# Fitting a helical minibinder to a COQ10 START domain protein

The target is a coenzyme Q-binding protein COQ10 START domain-containing protein from Actinomycetota, or possibly one domain of it. Its site is a largely nonpolar surface where a proline-rich loop runs into a helix, next to a strand and neighboring loops.

Target sequence: MTAILCSPRPRYASRMPVLSKTVEVTADAASIMAIVADIERYPEWNEGVKGAWVLARYDDGRPSQVRLDTAVQGIEGTYIHAVYYPGENQIQTVMQQGELFAKQEQLFSVVATGAASLLTVDMDVQVTMPVPEPMVKMLLNNVLEHLAENLKQRAEQLAAS

Starting minibinder, 72 residues: SEIVRKLRRLLEIMERLYEIFEEKGKKMHGAGGDKLAEYADMKEYLKEVIELIKELLAEEEAADAAAQAANQ

Predicted complex (target, then binder):
């Protein structure tokens, strides 16, 4: 699994993410990407993350592998993710190890729109439990909404300081 | 046994999911009939899966007990 989890750099053709959420954030794109890249601080703002550690870094110092301890609506999990940077304002995580999922991928993308930015979070998830896809979608849409709102609030708070 | 441990973990998760959809259904009271029916359908599905898991657990626990007795 780990050896085949190098994601392609560009994600511009035929990409069909499973679930997506876009929000407007009153902050510049670099500020938003800095928050997403600062994985060790996720527990400060991301409600579902109880612990976060950078396990490895690329030569340029950016995280390449992380551990996240999560608790989402009382369901706990520990996950190892590979981290990729397919574009200047894109950060992707791909699960390498963890229970409950056969696949767990996230992509954060930011586009500047003048005084603000558009943040898009994409999730591509496959569970290993007998849960119908519509039920998985309902649960994940809730997670996506909270993640996007938590990140928006963090970015806007830091911009106002 | 390993099978029993895995079934117990699965049961725990399914019961937690049932609680989540039960709470969401309560918050959707009065909102819209289609959405409320959708949550009820999901709860009914989870209830059926939970009962199946409990039946499988009982079988596996009985099999473990029988194997233990045979090793006496």
């Amino acid at each position: 699994m780990t050896a085949i989890l190098c994601s392609p750099r560009p994600r511009y053709a035929s990409r069909m993410p499973v679930l997506s959420k876009t929000v407007e954030v009153t902050a510049d794109a670099a500020s938003i990407m800095a928050i997403v890249a600062d994985i060790e601080r996720y527990p400060e703002w991301n409600e579902g993350v109880k612990g976060a550690w950078v396990l490895a870094r690329y030569d340029d110092g950016r995280p390449s592998q992380v551990r996240l301890d999560t608790a989402v609506q009382g369901i706990e999990g520990t996950y190892i993710h590979a981290v990729y940077y397919p574009g200047e304002n894109q950060i992707q995580t791909v699960m390498q190890q963890g229970e409950l999922f056969a696949k767990q991928e996230q992509l954060f993308s930011v586009v500047a729109t003048g005084a603000a930015s558009l943040l898009t979070v994409d999730m591509d998830v496959q569970v290993t439990m007998p849960v119908p896809e519509p039920m998985v979608k309902m649960l994940l849409n809730n997670v996506l909404e909270h993640l996007a709102e938590n990140l928006k609030q963090r970015a806007e708070q830091l911009a106002a300081s | 046994s390993e099978i029993v441990r895995k079934l117990r973990r699965l049961l725990e998760i399914m019961e937690r999911l049932y609680e989540i959809f039960e709470e969401k259904g309560k918050k959707m009271h009065g909102a819209g009939g289609d959405k409320l029916a959708e949550y009820a359908d999901m709860k009914e599905y989870l209830k059926e899966v939970i009962e199946l898991i409990k039946e499988l657990l009982a079988e596996e626990e009985a099999a473990d007990a029988a194997a233990q007795a045979a090793n006496q």

The binder initially uses two helices to cover the target's loop from Met129 to Pro132 and the helix carrying Met135, Met138 and Leu139. Helix 1 also reaches the target's Gln73, Ile75 and Leu100.

All structures and binding outcomes here are computed, not measured. Each trial mutates the working design, meaning the best so far, and is compared with it.

## The far end of helix 2

Trial 1 changes Ala62 to Glu in helix 2, where the alanine has no lasting contact with the target. Engineered into the working design, the mutation is predicted to preserve binding. The glutamate finds no partner either, which probably explains why the added charge matters so little. Ala62 stays.

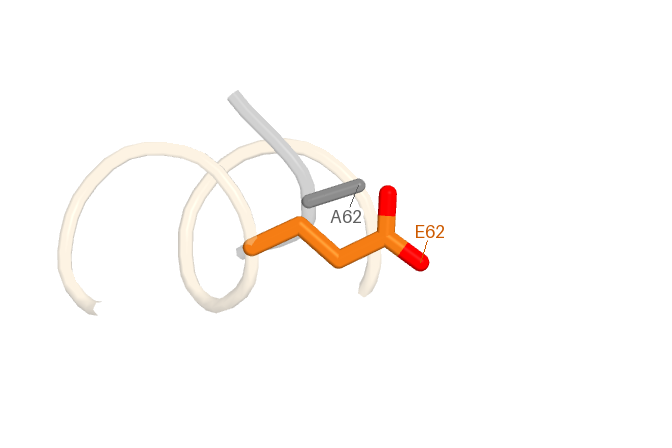
Ala62 to Glu, with the old side chain gray and the new one orange; target residues, blue in these close-ups, are too distant to appear here. In every panel, a dashed line is a polar contact in that particular model; the text counts only contacts that most of the models share.

Trial 2 changes Leu52 to Glu, at another helix 2 position without a regular target partner. Predicted binding after this mutation is better than that of the working design, and Glu52 is carried forward. The glutamate makes no consistent contact itself. Elsewhere, the binder's Met42 gains the target's Pro132, Met14 leaves the target's Met129, and Tyr45 loses its hydrogen bond to the target's Pro130 backbone. These shifts do not clearly explain the gain.

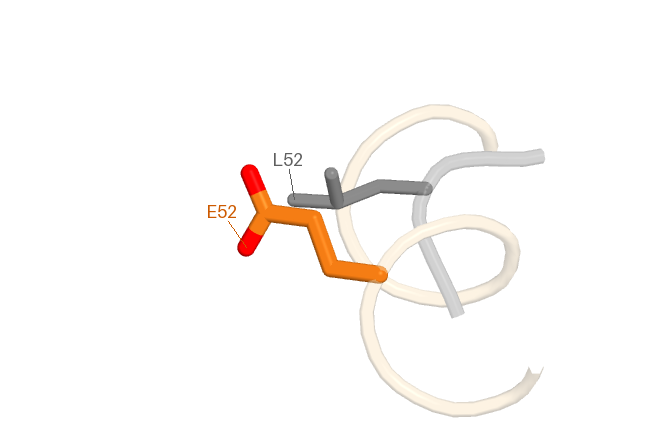
Leu52 to Glu, with no target residue near enough to draw.

## Helix 1 against the nonpolar patch

Trial 3 combines Arg16 to Gln with Phe21 to Tyr, both in helix 1. The arginine lies against the target's Ile75, and the phenylalanine against its Met135, Met138 and Leu139. The way I see it, the pair is a large loss for predicted binding, and both are dropped. The variant cannot be placed reliably on the target. Burying a hydroxyl among nonpolar side chains could be costly, as could shortening the arginine, but this trial cannot separate the two.

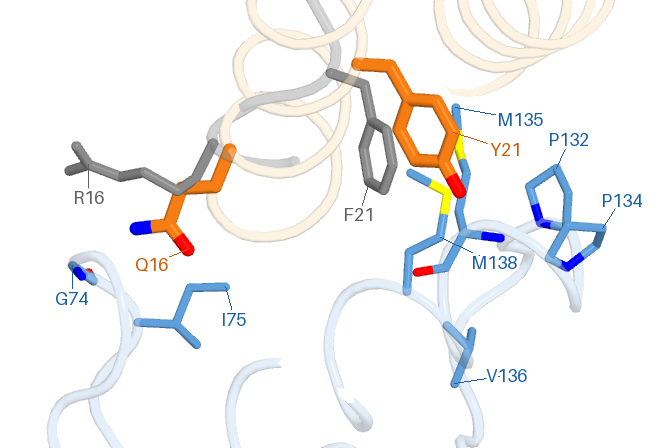
Arg16 to Gln and Phe21 to Tyr, overlaid on the earlier pose near the target's Ile75, Met135 and Met138.

Trial 4 changes Met14 to Arg, where helix 1 meets the target's Pro130 and Val131. For this variant, predicted affinity falls sharply relative to the working design, so Met14 stays. No dependable binding arrangement emerges. A likely reason is that arginine's charged tip needs water or a polar partner, and these loop side chains offer neither.

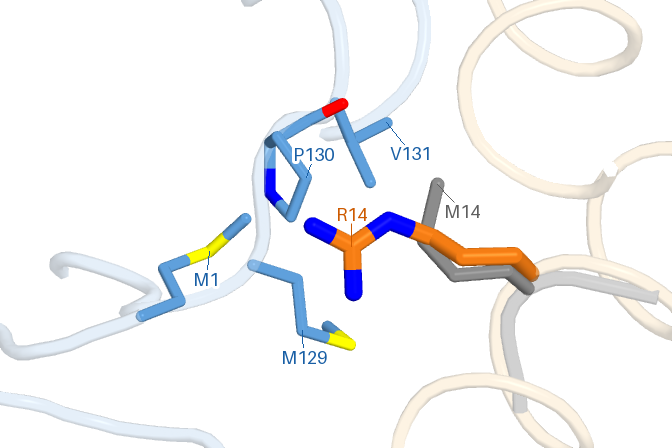
Met14 to Arg, overlaid on the earlier pose beside the target's Met129, Pro130 and Val131.

## Along both helices and out to the tail

Trial 5 changes Leu56 to Gln in helix 2, where the leucine has no persistent target contact. With this modification, the binder's predicted affinity rises, and Gln56 joins the working design. The glutamine rests against the target's Thr2 and Ile4 and hydrogen bonds to the Ile4 backbone. The binder's Leu7 also gains the target's Thr2 and Leu5, and its Tyr45 hydrogen bonds to the target's Arg9. An amide can pair with exposed backbone as leucine cannot, which may help engage the target's N-terminal segment.

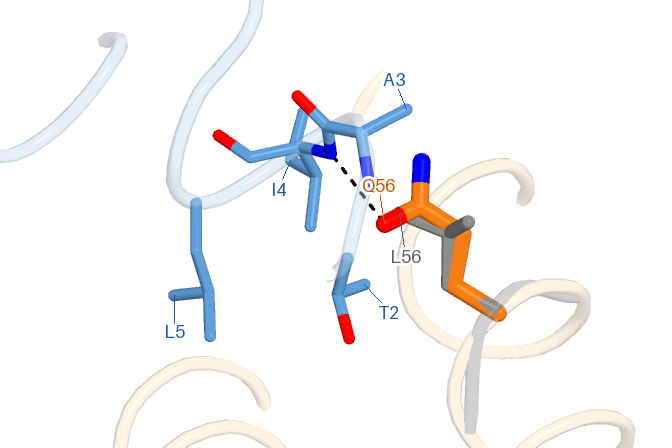
Leu56 to Gln by the target's Thr2, Ala3, Ile4 and Leu5, with the old binder overlaid on the new pose.

Trial 6 changes the binder's Arg9 to Thr and Leu10 to Thr in helix 1. The arginine hydrogen bonds to the target's Glu76 backbone, while the leucine touches the target's Ile4 and Met129. The modelled verdict is a probable impairment, and neither is kept. Thr9 loses touch with the target, Thr10 meets its Leu5 and Met129, and the binder's Gln56 leaves the target's Ile4. Threonine is short and a poor helix former, so either mutation could be responsible.

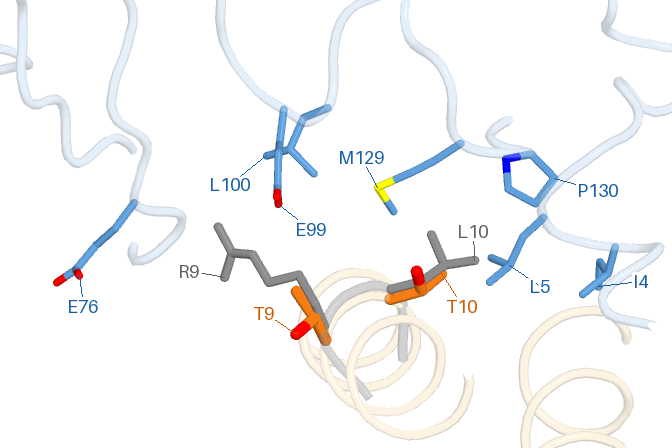
Arg9 to Thr and Leu10 to Thr, with the target's Ile4, Leu5, Glu76 and Met129.

Trial 7 pairs Leu7 to Thr in helix 1 with Leu46 to Trp in helix 2. Leu7 touches the target's Thr2 and Leu5, and Leu46 nestles among its Val131, Pro132 and Met135. Built into the working design, these mutations greatly loosen predicted binding, so both leucines stay. Thr7 disengages, while Trp46 keeps the same partners. Helix 1 contacts rearrange, with Phe21 losing the target's Met138 and Leu139. The bulky ring may disturb a close fit, though the loss of Leu7 could matter too.

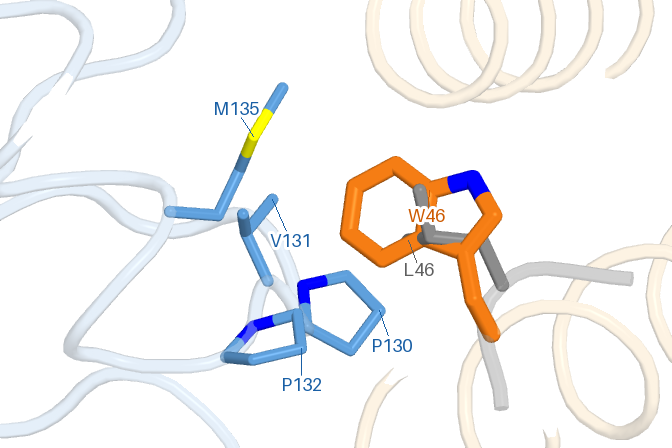
Leu46 to Trp among the target's Pro130, Val131, Pro132 and Met135.

Trial 8 changes Ala67 to Glu near the end of helix 2, clear of the target. Computed binding afterward is on par with that of the working design. Like position 62, this spot makes no lasting contact with either side chain and seems too remote to matter. Ala67 stays.

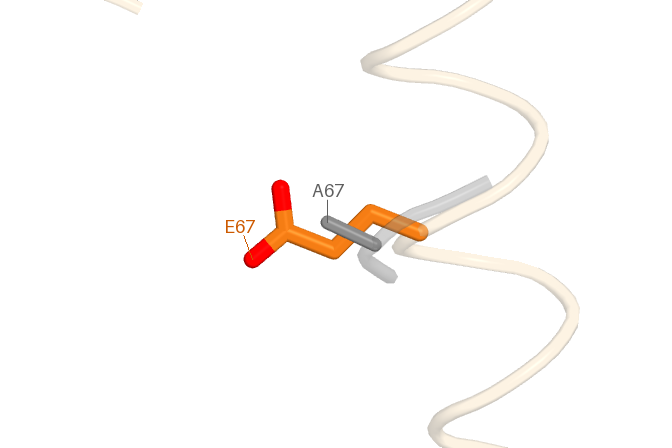
Ala67 to Glu, with no target residue within drawing range.

## Around the target's Met135 and Met138

Trial 9 changes Tyr39 to Trp, where helix 2 leans on the target's Met138. I read this as a gain for predicted binding, and Trp39 is carried forward. The tryptophan spans both Met135 and Met138, and the binder's Met14 and Phe21 gain the target's Met129 and Val131, respectively, although some contacts elsewhere lapse. Methionine sits well against aromatic rings, so the broader ring may help, directly or through those wider adjustments.

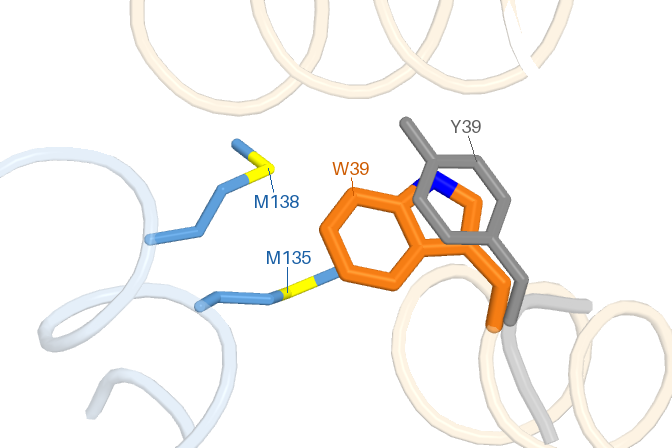
Tyr39 to Trp beside the target's Met135 and Met138.

Trial 10 changes Leu17 to Tyr in the middle of helix 1, where the leucine touches the target's Ile75. For this variant, expected affinity falls far below that of the working design, and Leu17 stays. Yet the tyrosine keeps Ile75 and adds the target's Met129, Val131 and Leu139. Touching more is not necessarily fitting better: the ring may crowd the site or bury its hydroxyl without a partner.

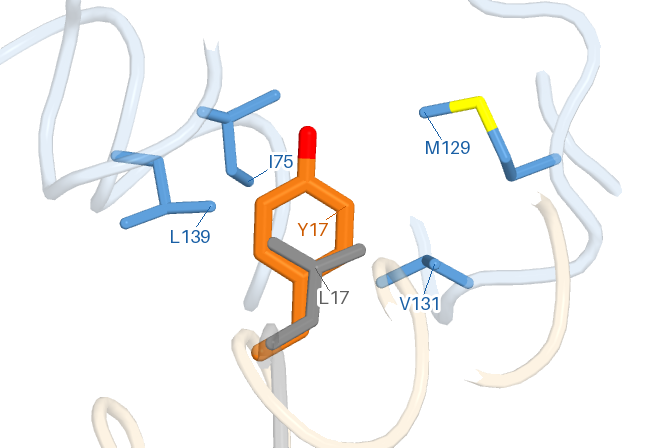
Leu17 to Tyr among the target's Ile75, Met129, Val131 and Leu139.

Trial 11 changes Lys43 to Arg in helix 2, where the lysine only grazes the target's Met135. With the binder modified this way, predicted affinity holds steady, and the mutation is not kept. Arginine skims Met135 just as lightly, with a few contact shifts elsewhere. Trading one long, positive side chain for another probably offers the methionine nothing new.

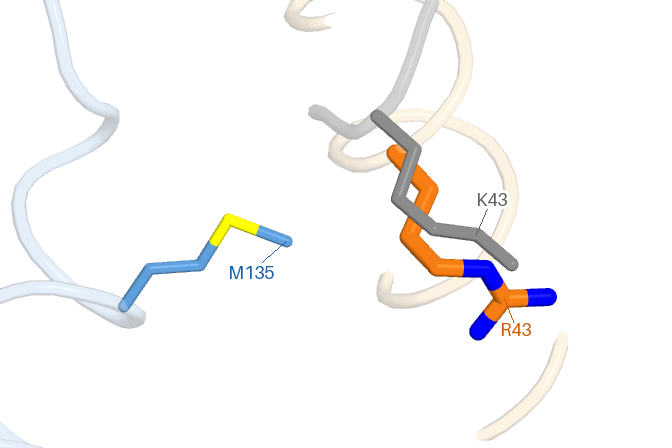
Lys43 to Arg next to the target's Met135.

Trial 12 combines Lys24 to Met in helix 1 with Trp39 to Phe in helix 2. Both old residues touch the target's Met138, and the tryptophan also covers its Met135. The prediction for this pair is a probable wash, so the working design is unchanged. Met24 and Phe39 both meet Met138, but the smaller ring misses Met135. Either that contact is dispensable or Met24 makes up for it.

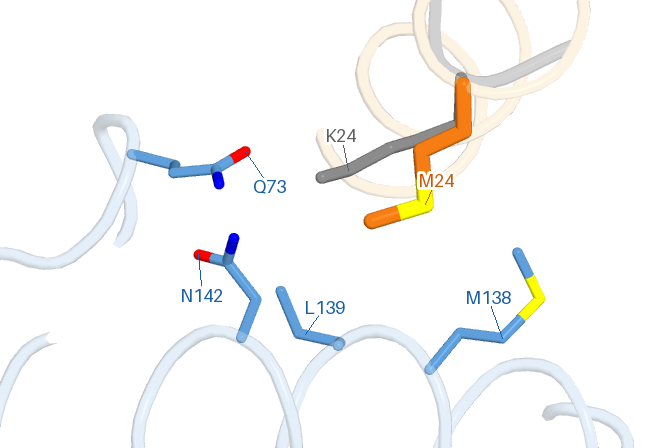
Lys24 to Met, with the target's Gln73, Met138, Leu139 and Asn142.

## The target's Met129 loop and the rim of the site

Trial 13 changes Leu10 to Met, where helix 1 now rests on the target's Leu5 and Met129. Introduced into the working design, the mutation loosens modelled binding, and Leu10 stays. The methionine holds on to Leu5 but loses Met129. Both side chains are nonpolar, so shape is the likely difference, with branched leucine filling this gap better than a flexible, unbranched chain.

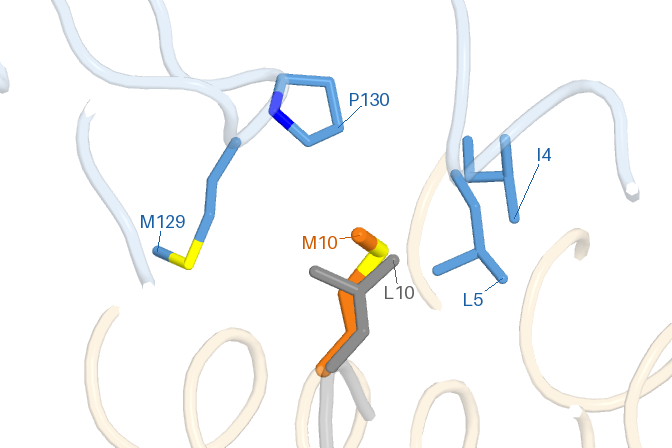
Leu10 to Met near the target's Ile4, Leu5, Met129 and Pro130.

Trial 14 changes Val49 to Asp, where helix 2 sits against the target's Pro130. Predicted binding after the swap is worse than that of the working design, so Val49 stays. The aspartate keeps Pro130 and forms a salt bridge with the target's Arg9, while the binder's Tyr45 loses the target's Tyr12. The ion pair probably fails to repay the cost of pulling a charge out of water and against a proline ring.

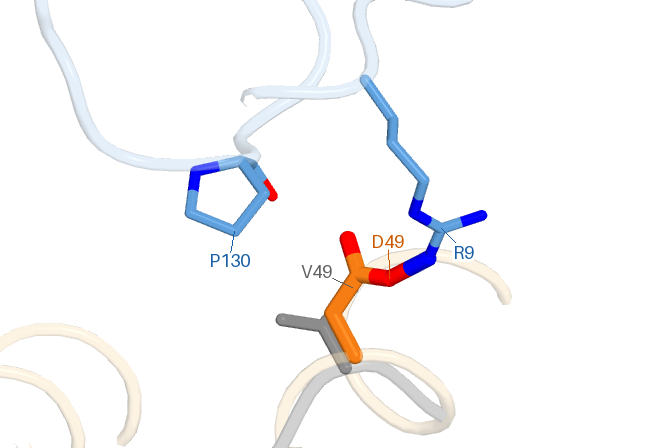
Val49 to Asp, with the target's Arg9 and Pro130.

Trial 15 changes Glu52 to Arg in helix 2, where the glutamate by now forms a salt bridge with the target's Arg9. As I see it, the charge reversal is a non-event for predicted binding, and Glu52 stays. Arg52 has no stable partner, and the binder's Leu10 leaves the target's Leu5. The bridge appears to contribute little. Since glutamate outranks leucine and ties with arginine, polarity may matter more here than the sign of the charge.

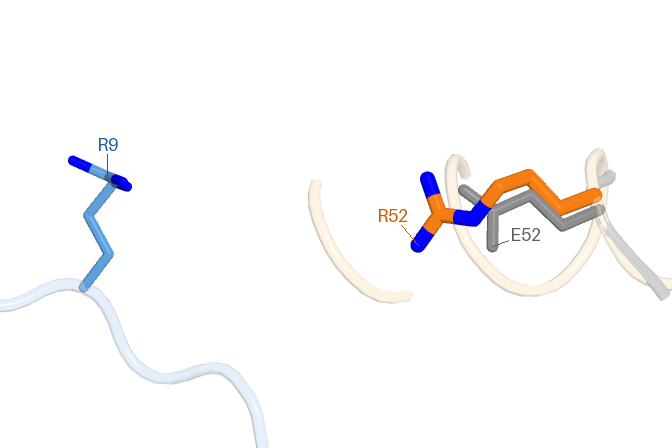
Glu52 to Arg beside the target's Arg9.

Trial 16 changes Lys24 to Ile, where helix 1 touches the target's Met138. For this variant, computed affinity stays level with the working design, which keeps Lys24. Isoleucine also meets Met138, while the binder's Phe21 loses that residue and its Gln56 regains the target's Ile4. The hydrocarbon stem of lysine may already supply all the nonpolar surface needed.

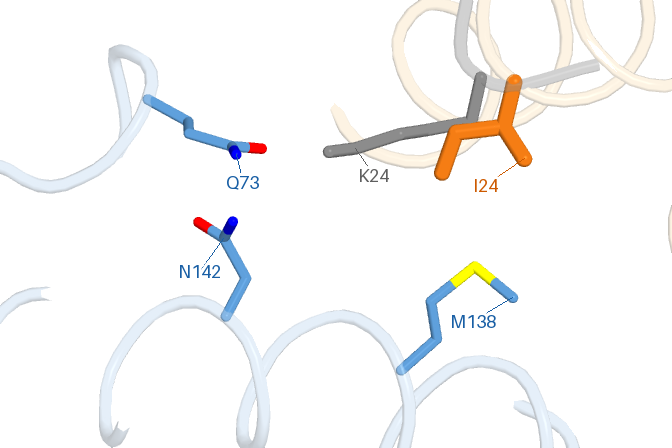
Lys24 to Ile near the target's Gln73, Met138 and Asn142.

Trial 17 changes Ile3 to Gly at the start of helix 1, where the isoleucine just brushes the target's Thr2. After this modification, the binder's expected affinity holds steady, and Ile3 is retained. Glycine makes no lasting contact, suggesting that such a glancing touch is worth little.

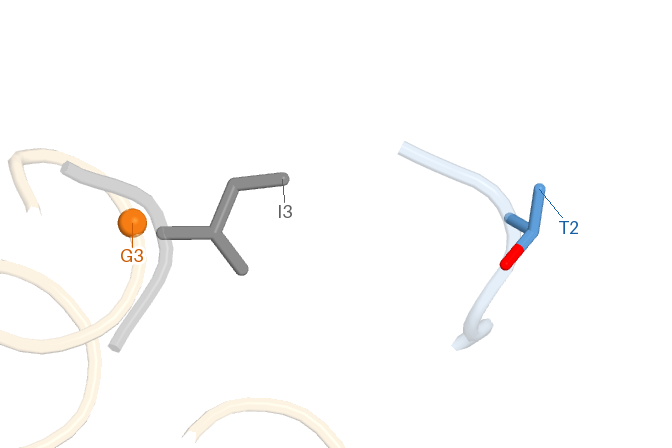
Ile3 to Gly next to the target's Thr2.

Trial 18 changes Met14 to Gln, where helix 1 now lies across the target's Met129, Pro130 and Val131. The computed result is a probable impairment, so Met14 stays. Glutamine makes only faint contact with those residues, and the binder's Phe21 loses the target's Val131. Because glutamine is close to methionine in size, this result and the arginine trial both point to a need for nonpolar character.

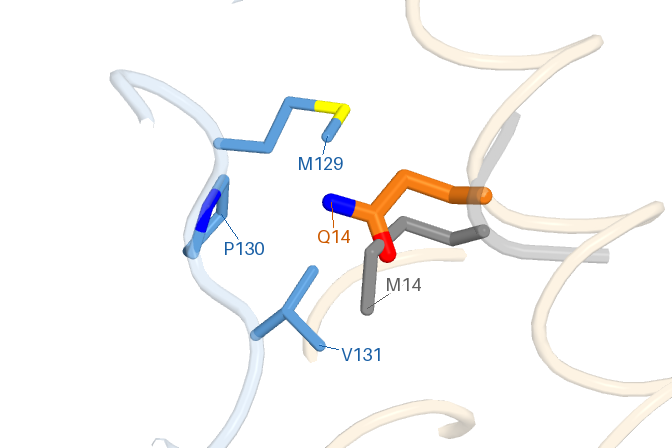
Met14 to Gln along the target's Met129, Pro130 and Val131.

Trial 19 pairs Ile13 to Val in helix 1 with Lys43 to Met in helix 2. The isoleucine touches the target's Ile75, Leu100 and Met129, and the lysine grazes its Met135. Engineered into the working design, the mutations tighten predicted binding, and both are kept. Val13 retains Leu100 and Met129 but gives up Ile75, Met43 settles against Met135, and the binder's Arg9 loses a salt bridge to the target's Glu99. Fuller nonpolar cover of Met135 is a plausible reason, but neither mutation is tested alone, so the credit belongs to the pair.

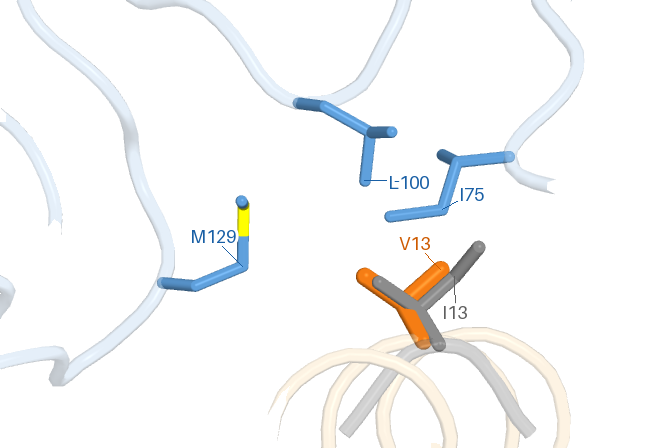
Ile13 to Val, with the target's Ile75, Leu100 and Met129.

## The whole interface

The best design of the series carries Ile13 to Val, Tyr39 to Trp, Lys43 to Met, Leu52 to Glu and Leu56 to Gln. It is predicted to bind far better than the start, with a confidently modelled interface.

Final sequence: SEIVRKLRRLLEVMERLYEIFEEKGKKMHGAGGDKLAEWADMMEYLKEVIEEIKEQLAEEEAADAAAQAANQ

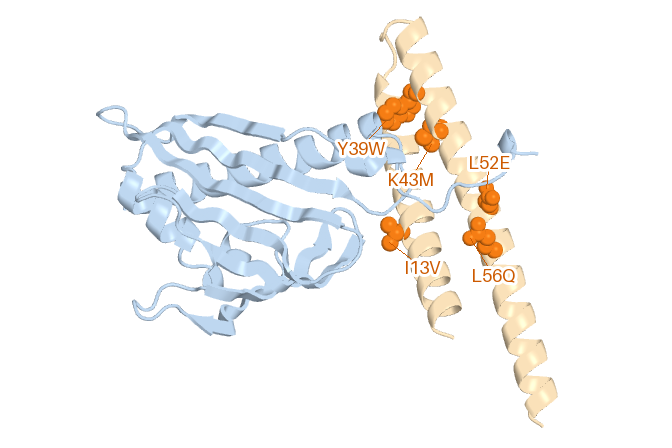
The final complex, with the target pale blue, the binder pale orange and side chains that differ from the start as orange spheres.

The predictions favor a closely fitted nonpolar face spread across both helices. On helix 1, that means leucine at 10, a branched aliphatic residue at 13 and methionine at 14 against the target's Met129 loop, with Leu17 on the target's Ile75 and Phe21 reaching its Met135 and Leu139. On helix 2, they favor an aromatic ring at 39, with tryptophan ahead of tyrosine, and Met42, Met43 and Leu46 around the target's Met135. The binder's Tyr45 and Val49 cover the loop's prolines.

Polar side chains suit the edges. The binder's Arg9 and Arg16 hydrogen bond to the target's backbone, and polar residues outrank leucine at 52 and 56, though neither holds a lasting contact in the final model. Positions 3, 24, 62 and 67 tolerate the substitutions tried.

The predictions argue against polar or charged groups at 14, aspartate at 49, tyrosine at 17 and methionine at 10. Paired trials also cast doubt on threonine at 7, 9 or 10, glutamine at 16, tyrosine at 21 and tryptophan at 46. On this target, they favor preserving the nonpolar fit over adding a salt bridge or forcing a larger ring into the center.